Stepwise redesign of a minibinder against MLP-like protein 43

The target is MLP-like protein 43 from Arabidopsis thaliana.

Target sequence: AEASSLVGKLETEVEIKASAKKFHHMFTERPHHVSKATPDKIHGCELHEGDWGKVGSIVIWKYVHDGKLTVGKNKIEAVDPEKNLITFKVLEGDLMNEYKSFAFTLQVTPKQGESGSIAHWHLEYEKISEEVAHPETLLQFCVEISKEIDEHLLAEE

Starting binder sequence: PREVEIRLHVSLDGSVYNKIEVPAREARRTIRSVLRLFRDQPLERVEVEDLGDGWVRIIIEFAPRQ

All structures and binding outcomes described here come from computation, not from measurement.

The first mutant, I6L/R7A/L8N/R25Y, leaves predicted affinity essentially unchanged. In the binder's first strand, Leu6 still touches target Leu10 but not Glu136, Ala7 gives up the salt bridges to target Glu11 and Glu13, and Asn8 loses target Leu139 while adding a hydrogen bond to Thr12. In the binder's helix, Tyr25 forms a hydrogen bond to target Ser5. The backbone hydrogen bonds that pair the first strand with target Lys9, Glu11 and Glu13 survive, which may explain the tolerance. The starting design remains the template, the best design so far, on which the next mutant is built.

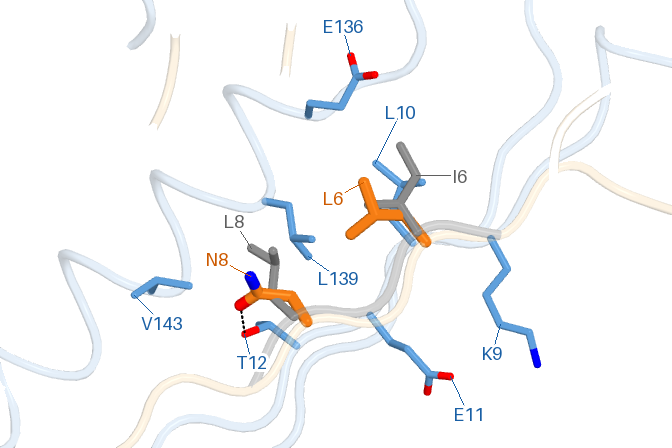
L8N and I6L near target Lys9 to Thr12, Glu136 and Leu139, with old side chains in gray, new ones in orange and target residues in blue. Only one of the repeated predictions is pictured each time, with dashes for its possible hydrogen bonds; the description keeps to bonds found in a majority of the models.

T30K, in the binder's helix, is predicted to impair binding. Thr30 only grazes target Glu136, whereas the longer, positive lysine forms a salt bridge with it. Meanwhile, binder Val4 loses its backbone hydrogen bonding to target Lys9 and its packing against Ser5 and His134. The new ion pair seems to come at the expense of the start of the paired strand, and Thr30 is retained.

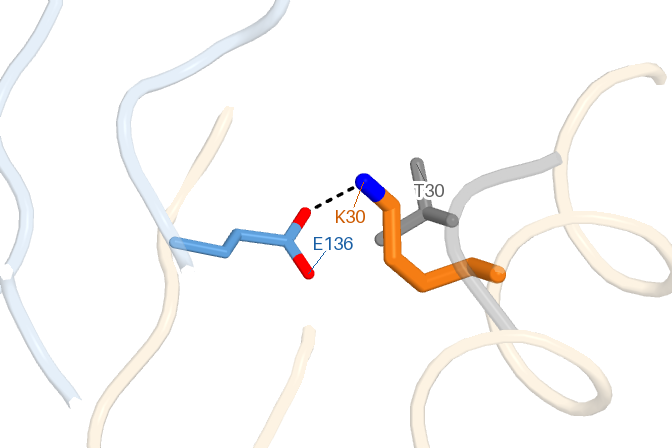
T30K beside target Glu136.

With I6E, in the first strand, predicted affinity increases. Glu6 keeps the backbone bonds to target Lys9 and Glu11 and the contact with Leu10, and it now packs against target Leu139 in place of Glu136. The methylene groups of glutamate can lie against leucines, but its carboxylate is close to the equally negative target Glu136, so the contacts do not fully explain the gain. This mutant becomes the template.

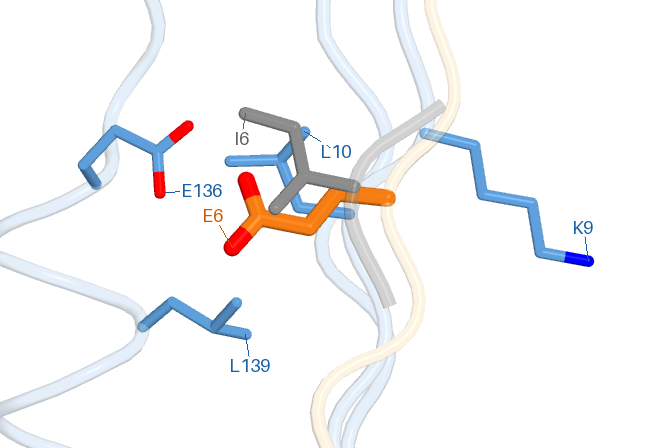
I6E among target Lys9, Leu10, Glu136 and Leu139.

H9R, farther along the same strand, is expected to reduce affinity. His9 both packs against and hydrogen bonds to target Glu13 and Glu15. Arginine makes a salt bridge with Glu13 but lets go of Glu15. Other contacts disappear too, including those of binder Val10 with target Val14 and binder Leu37 with target Gln140. A complementary charge apparently does not repay these losses, and the template keeps His9.

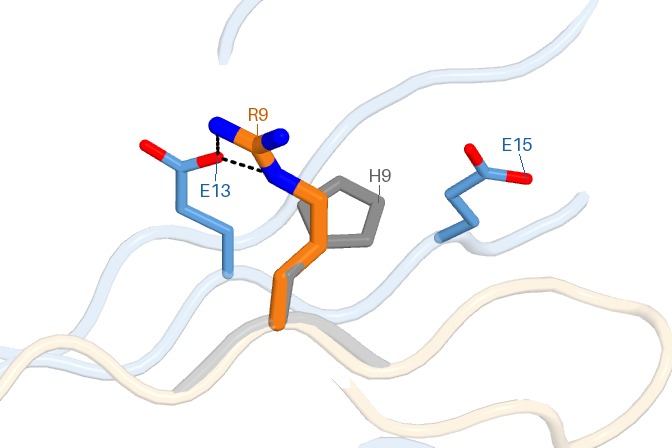
H9R opposite target Glu13 and Glu15.

The loop replacement D53N is predicted to be harmless, though of no benefit. Asp53 only brushes target Glu2, and asparagine is similarly marginal beside target Ala3. Removing a charge so far out on the rim plausibly matters little. The replacement is not carried forward.

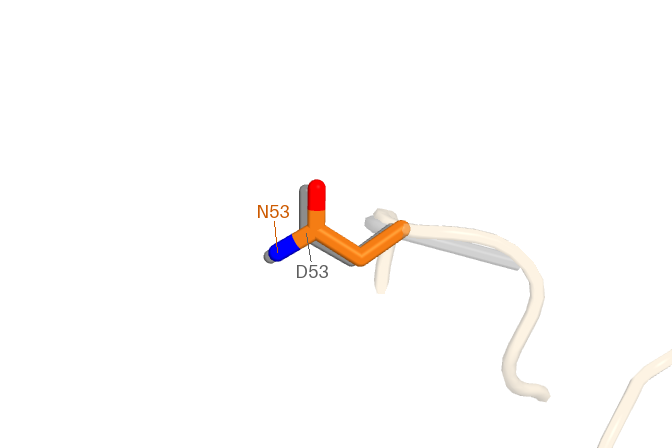
D53N, with no target residue near enough to be drawn.

Predicted affinity also holds steady with V4I, near the start of the first strand. Like valine, isoleucine rests against target Ser5 and His134 and makes backbone hydrogen bonds with Val7 and Lys9. Both side chains are beta-branched and suit a strand, and the extra carbon finds no new partner. Val4 stays.

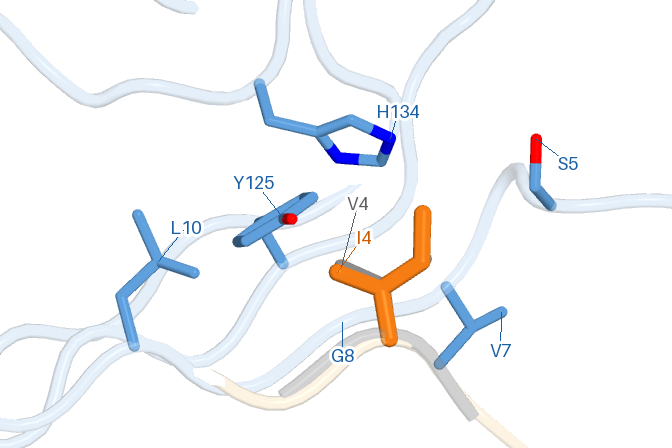
V4I with target Ser5, Val7, Leu10, Tyr125 and His134.

The L12Y mutant is predicted to bind about as tightly as the template. Leu12, in the loop after the binder's first strand, lies against target Glu15, Ile16 and Lys17. Tyrosine preserves the backbone hydrogen bond to Glu15 and most of this packing, but loses Ile16. The larger ring offers no evident advantage and is set aside.

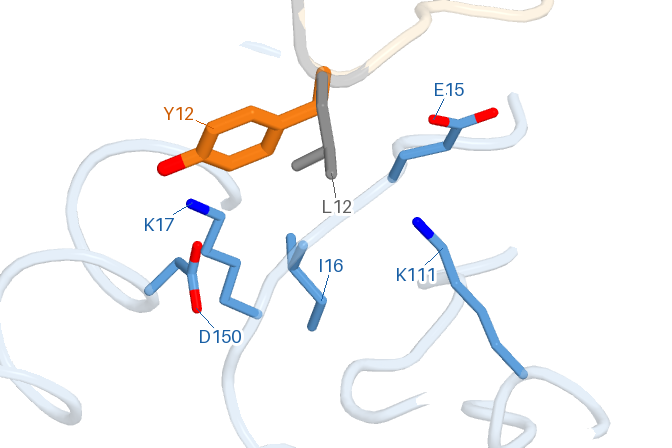
L12Y near target Glu15, Ile16, Lys17, Lys111 and Asp150.

E6R reverses the charge at binder position 6, and predicted affinity decreases sharply. The local contacts look attractive, since arginine keeps the strand pairing and leucine packing and forms a salt bridge with target Glu136. Elsewhere, however, binder Glu3 and Val4 lose their hold on target Val7, and binder Arg7 loses its salt bridge to target Glu11. Accommodating the bulky guanidinium group may unsettle the neighboring strand residues. Glu6 is retained.

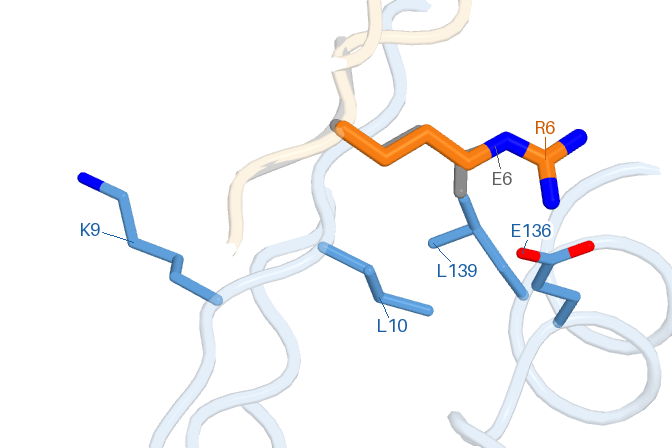
E6R among target Lys9, Leu10, Glu136 and Leu139.

The combination P1M/R7L/F38Q/R65P is expected to enhance affinity. In the first strand, Leu7 exchanges the arginine's salt bridge to target Glu11 for packing against Glu11 and Glu13. In the binder's helix, Gln38 hydrogen bonds to target Gln140, which phenylalanine simply leaned against. Binder positions 1 and 65 have no lasting contact with the target before or after. Positions 7 and 38 are thus the likelier contributors, but this mutant cannot separate them. All four replacements enter the template.

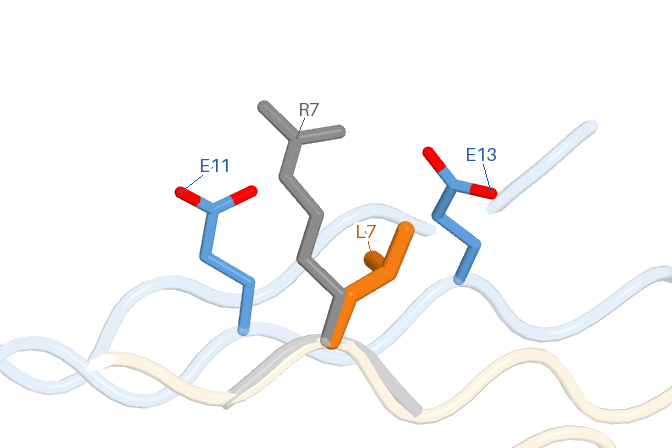
R7L opposite target Glu11 and Glu13.

On this template, E6K has little effect on predicted affinity. Lysine keeps the backbone bonds and the packing against target Leu10 and Leu139, and it forms a salt bridge with Glu136. Opposite charges therefore fare alike here, so charge alone cannot account for the result with arginine. Lysine spares the binder's contacts with target Val7, which may reflect either its slimmer tip or the changed template. Glu6 remains in place.

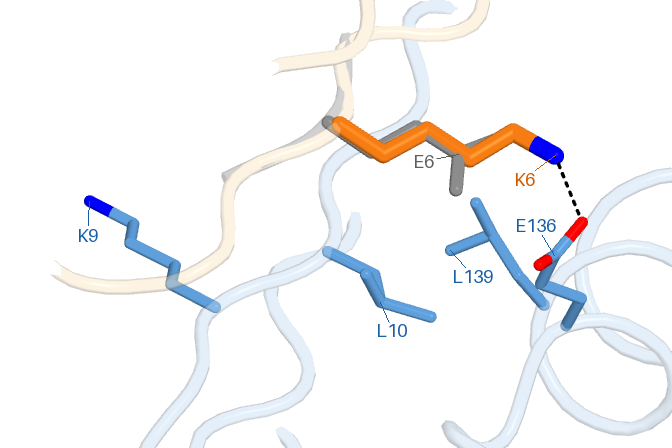
E6K with target Lys9, Leu10, Glu136 and Leu139.

Q38F restores the original helix residue and is predicted to be neutral. The hydrogen bond to target Gln140 gives way to packing against the same residue, and either seems to serve. This reversion suggests that Gln38 was not the main source of the earlier gain. It points toward Leu7 without proving the case, and the template keeps Gln38.

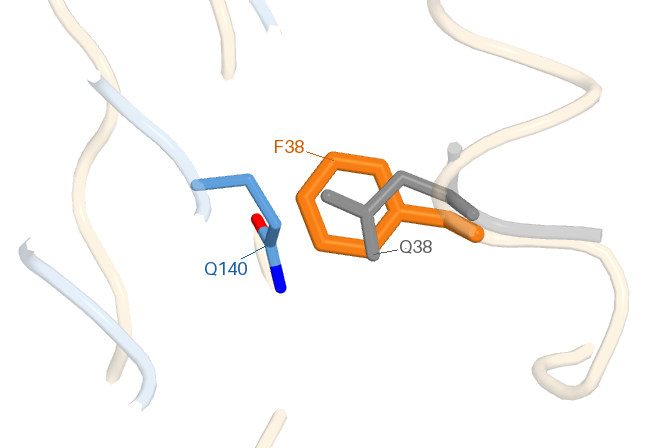
Q38F beside target Gln140.

H9Y is expected neither to enhance nor to reduce affinity. Like histidine, tyrosine lays a ring across target Glu13 and Glu15, although it hydrogen bonds only to Glu15. A flat side chain with a polar group appears to be an adequate substitute at this strand position, but it brings no gain and is not adopted.

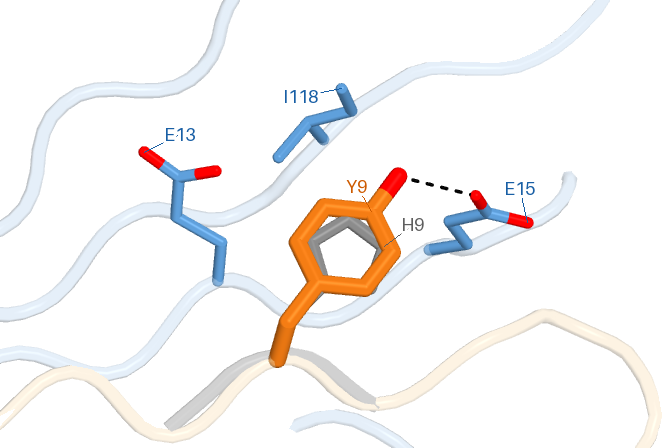
H9Y near target Glu13, Glu15 and Ile118.

H9R is now made on the template carrying Leu7, and predicted affinity is about the same. Arginine again forms a salt bridge with target Glu13 and abandons Glu15. This time binder Val10 stays against target Val14, and binder Met1 and Arg2 pick up contacts near the target's N terminus. These differences may offset the loss, suggesting that the cost of a replacement depends on its background. His9 is kept.

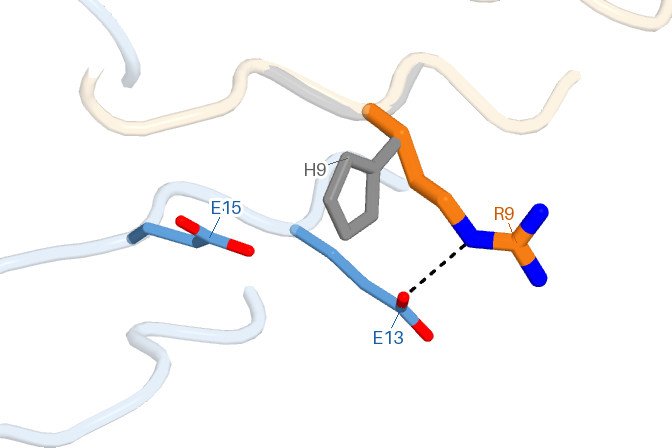
H9R beside target Glu13 and Glu15.

R25N, in the binder's helix, is predicted to be harmless. Arg25 reaches target Glu2, Ala3 and Ser4 through packing and hydrogen bonds, whereas the shorter asparagine has no persistent partner. Chain ends are often mobile, which may be why these contacts with the target's N terminus seem dispensable. The template is unchanged.

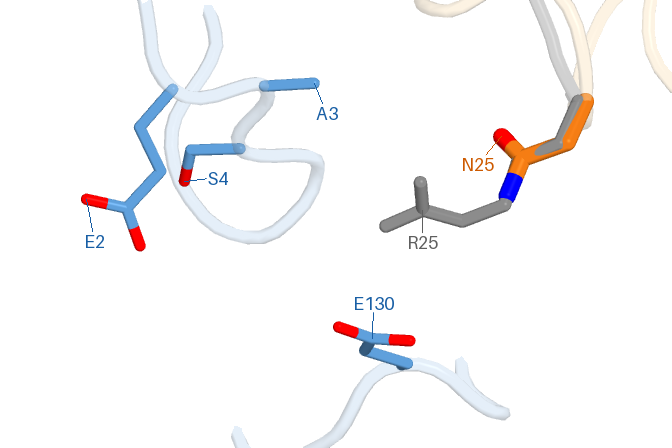
R25N near target Glu2, Ala3, Ser4 and Glu130.

The V16Y mutant, altered in the binder's second strand, is predicted to bind more tightly. Valine makes no lasting contact with the target, but tyrosine is long enough to hydrogen bond to Gln140 in the target's helix. The gain probably comes from adding an anchor beside the paired strands while leaving their hydrogen bonds intact. Tyr16 joins the template.

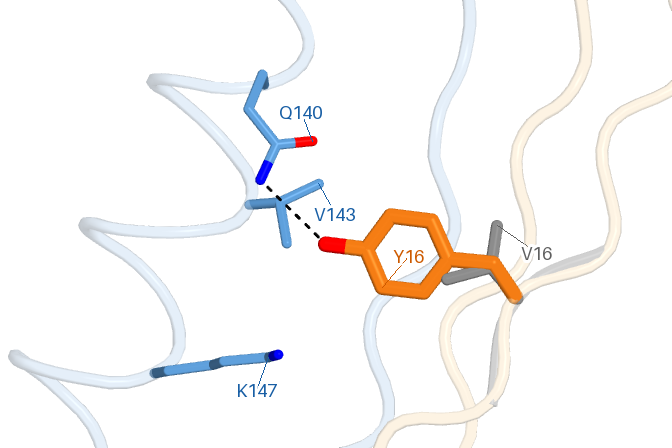
V16Y facing target Gln140, Val143 and Lys147.

When H9R is introduced into the Tyr16 template, it is predicted to impair binding severely. His9 had engaged target Glu13 and Glu15, but the mutant cannot be placed reliably on the target, so there are no new contacts to explain the size of the loss. Across three backgrounds, arginine here ranges from neutral to very harmful in the predictions. His9 stays.

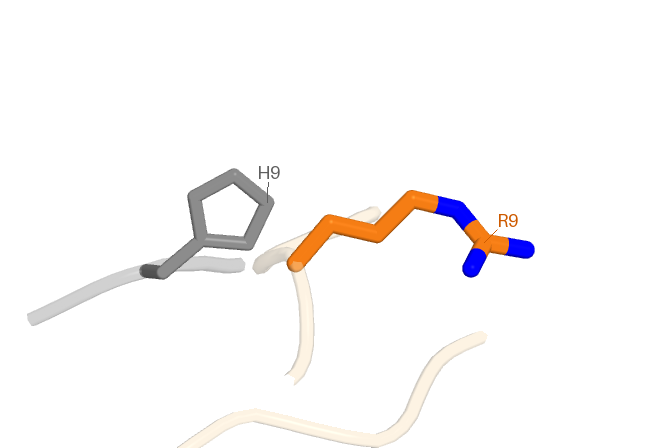
H9R with the old binder overlaid on the new pose and no target residue within drawing range.

Predicted affinity decreases greatly with E6W/S11R/L12Q/Y16V. Trp6 keeps the strand pairing and presses against target Leu10, Glu136 and Leu139. Arg11 packs against target Glu15, which serine hardly reached, while binder His9 loses its own packing there. Gln12 trades target Ile16 for a hydrogen bond to Lys111, and neither binder position 16 nor 38 now hydrogen bonds to target Gln140. Undoing V16Y probably accounts for part of the loss, but the share of the other replacements is unknown. None is kept.

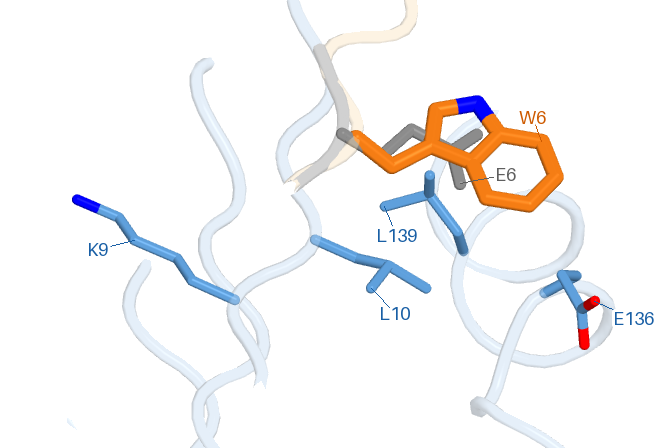
E6W among target Lys9, Leu10, Glu136 and Leu139.

E3H/S11K/L12K/P23W is predicted to be very harmful. In the template, Glu3 touches target Val7 and Leu12 covers target Glu15 to Lys17, while binder Ser11 and Pro23 make only glancing contact. The mutant has no trustworthy modelled position on the target. Lysines near target Lys17 could be repelled, but the cause cannot be assigned among four simultaneous changes. The template stands.

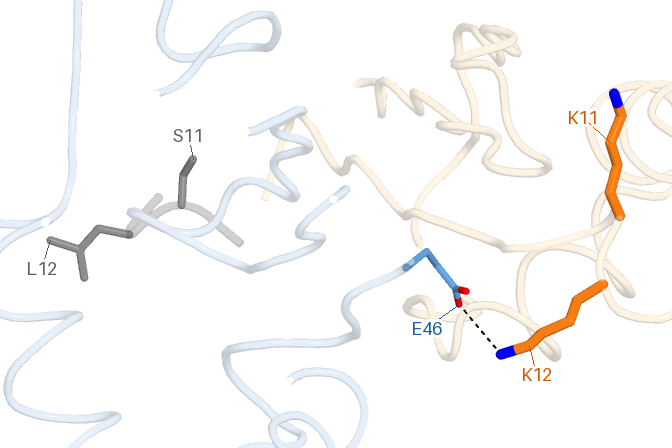
L12K and S11K with target Glu46, the old binder overlaid on the new pose.

The V10N/S11V/L12K/R25N mutant is predicted to bind far more weakly. Val10 normally pairs its backbone with target Glu13 and Glu15 and sets its side chain against Val14 and Val143, a nonpolar patch likely to suit asparagine poorly. The mutant also replaces binder Ser11, Leu12 and Arg25, the last of which forms salt bridges with target Glu2 and Glu130 in this template. No dependable bound arrangement emerges. Since R25N alone was tolerated earlier, suspicion falls on positions 10 to 12, though none is isolated. The mutant is discarded.

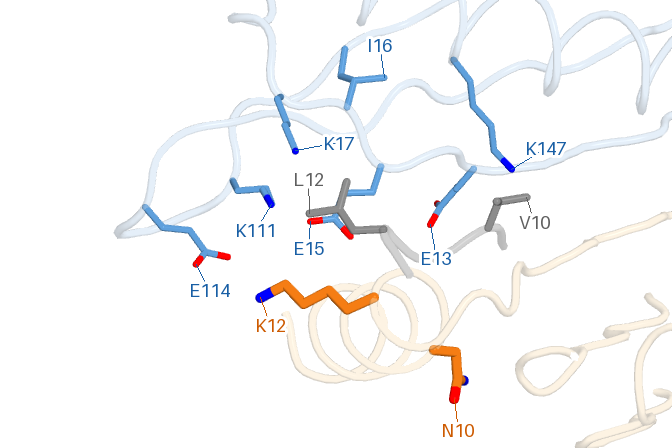
L12K and V10N with target Glu13, Glu15, Ile16, Lys17, Lys111 and Lys147.

The best design overall carries P1M/I6E/R7L/V16Y/F38Q/R65P. It is predicted to bind far more tightly than the starting binder, and its interface is modelled with confidence.

Final binder sequence: MREVEELLHVSLDGSYYNKIEVPAREARRTIRSVLRLQRDQPLERVEVEDLGDGWVRIIIEFAPPQ

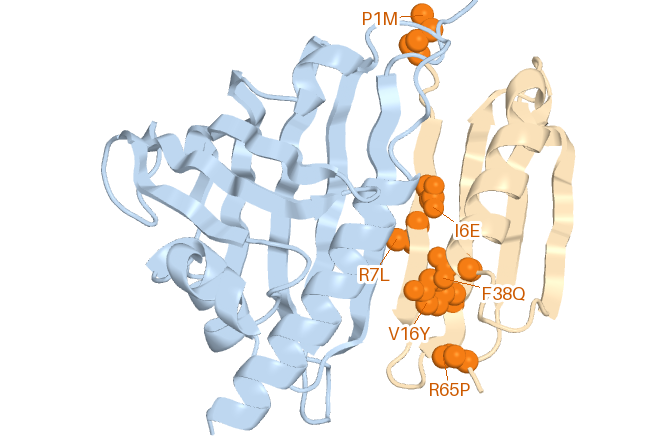
The final complex, with the target in pale blue, the binder in pale orange and side chains that differ from the start as orange spheres.

Against this target, the predictions favor a binder strand whose positions 4, 6, 8 and 10 pair through the backbone with target Val7 to Glu15. Their side chains supply the packing: valine or isoleucine at 4 against target His134, Leu8 against target Thr12 and Leu139, and Val10 against target Val14 and Val143. Position 6 does well with glutamate or lysine, whose flexible stems can lie against target Leu10 and Leu139. On the strand's other face, target Glu11, Glu13 and Glu15 are well served by leucine at 7 and a hydrogen-bonding ring, histidine or tyrosine, at 9. Beyond the strand, leucine or tyrosine suits binder position 12, tyrosine at 16 is favored for its reach to target Gln140, and position 38 accepts glutamine or phenylalanine.

The predictions disfavor arginine at binder positions 6 and 9 and lysine at 30, as well as, less certainly, clusters of polar or positive replacements at 10 to 12. Although the target surface is rich in glutamate, no mutant that introduces a positive side chain to pair with it increases predicted affinity. The favored binder keeps the strand pairing and its packing intact and extends its contacts onto the neighboring target helix.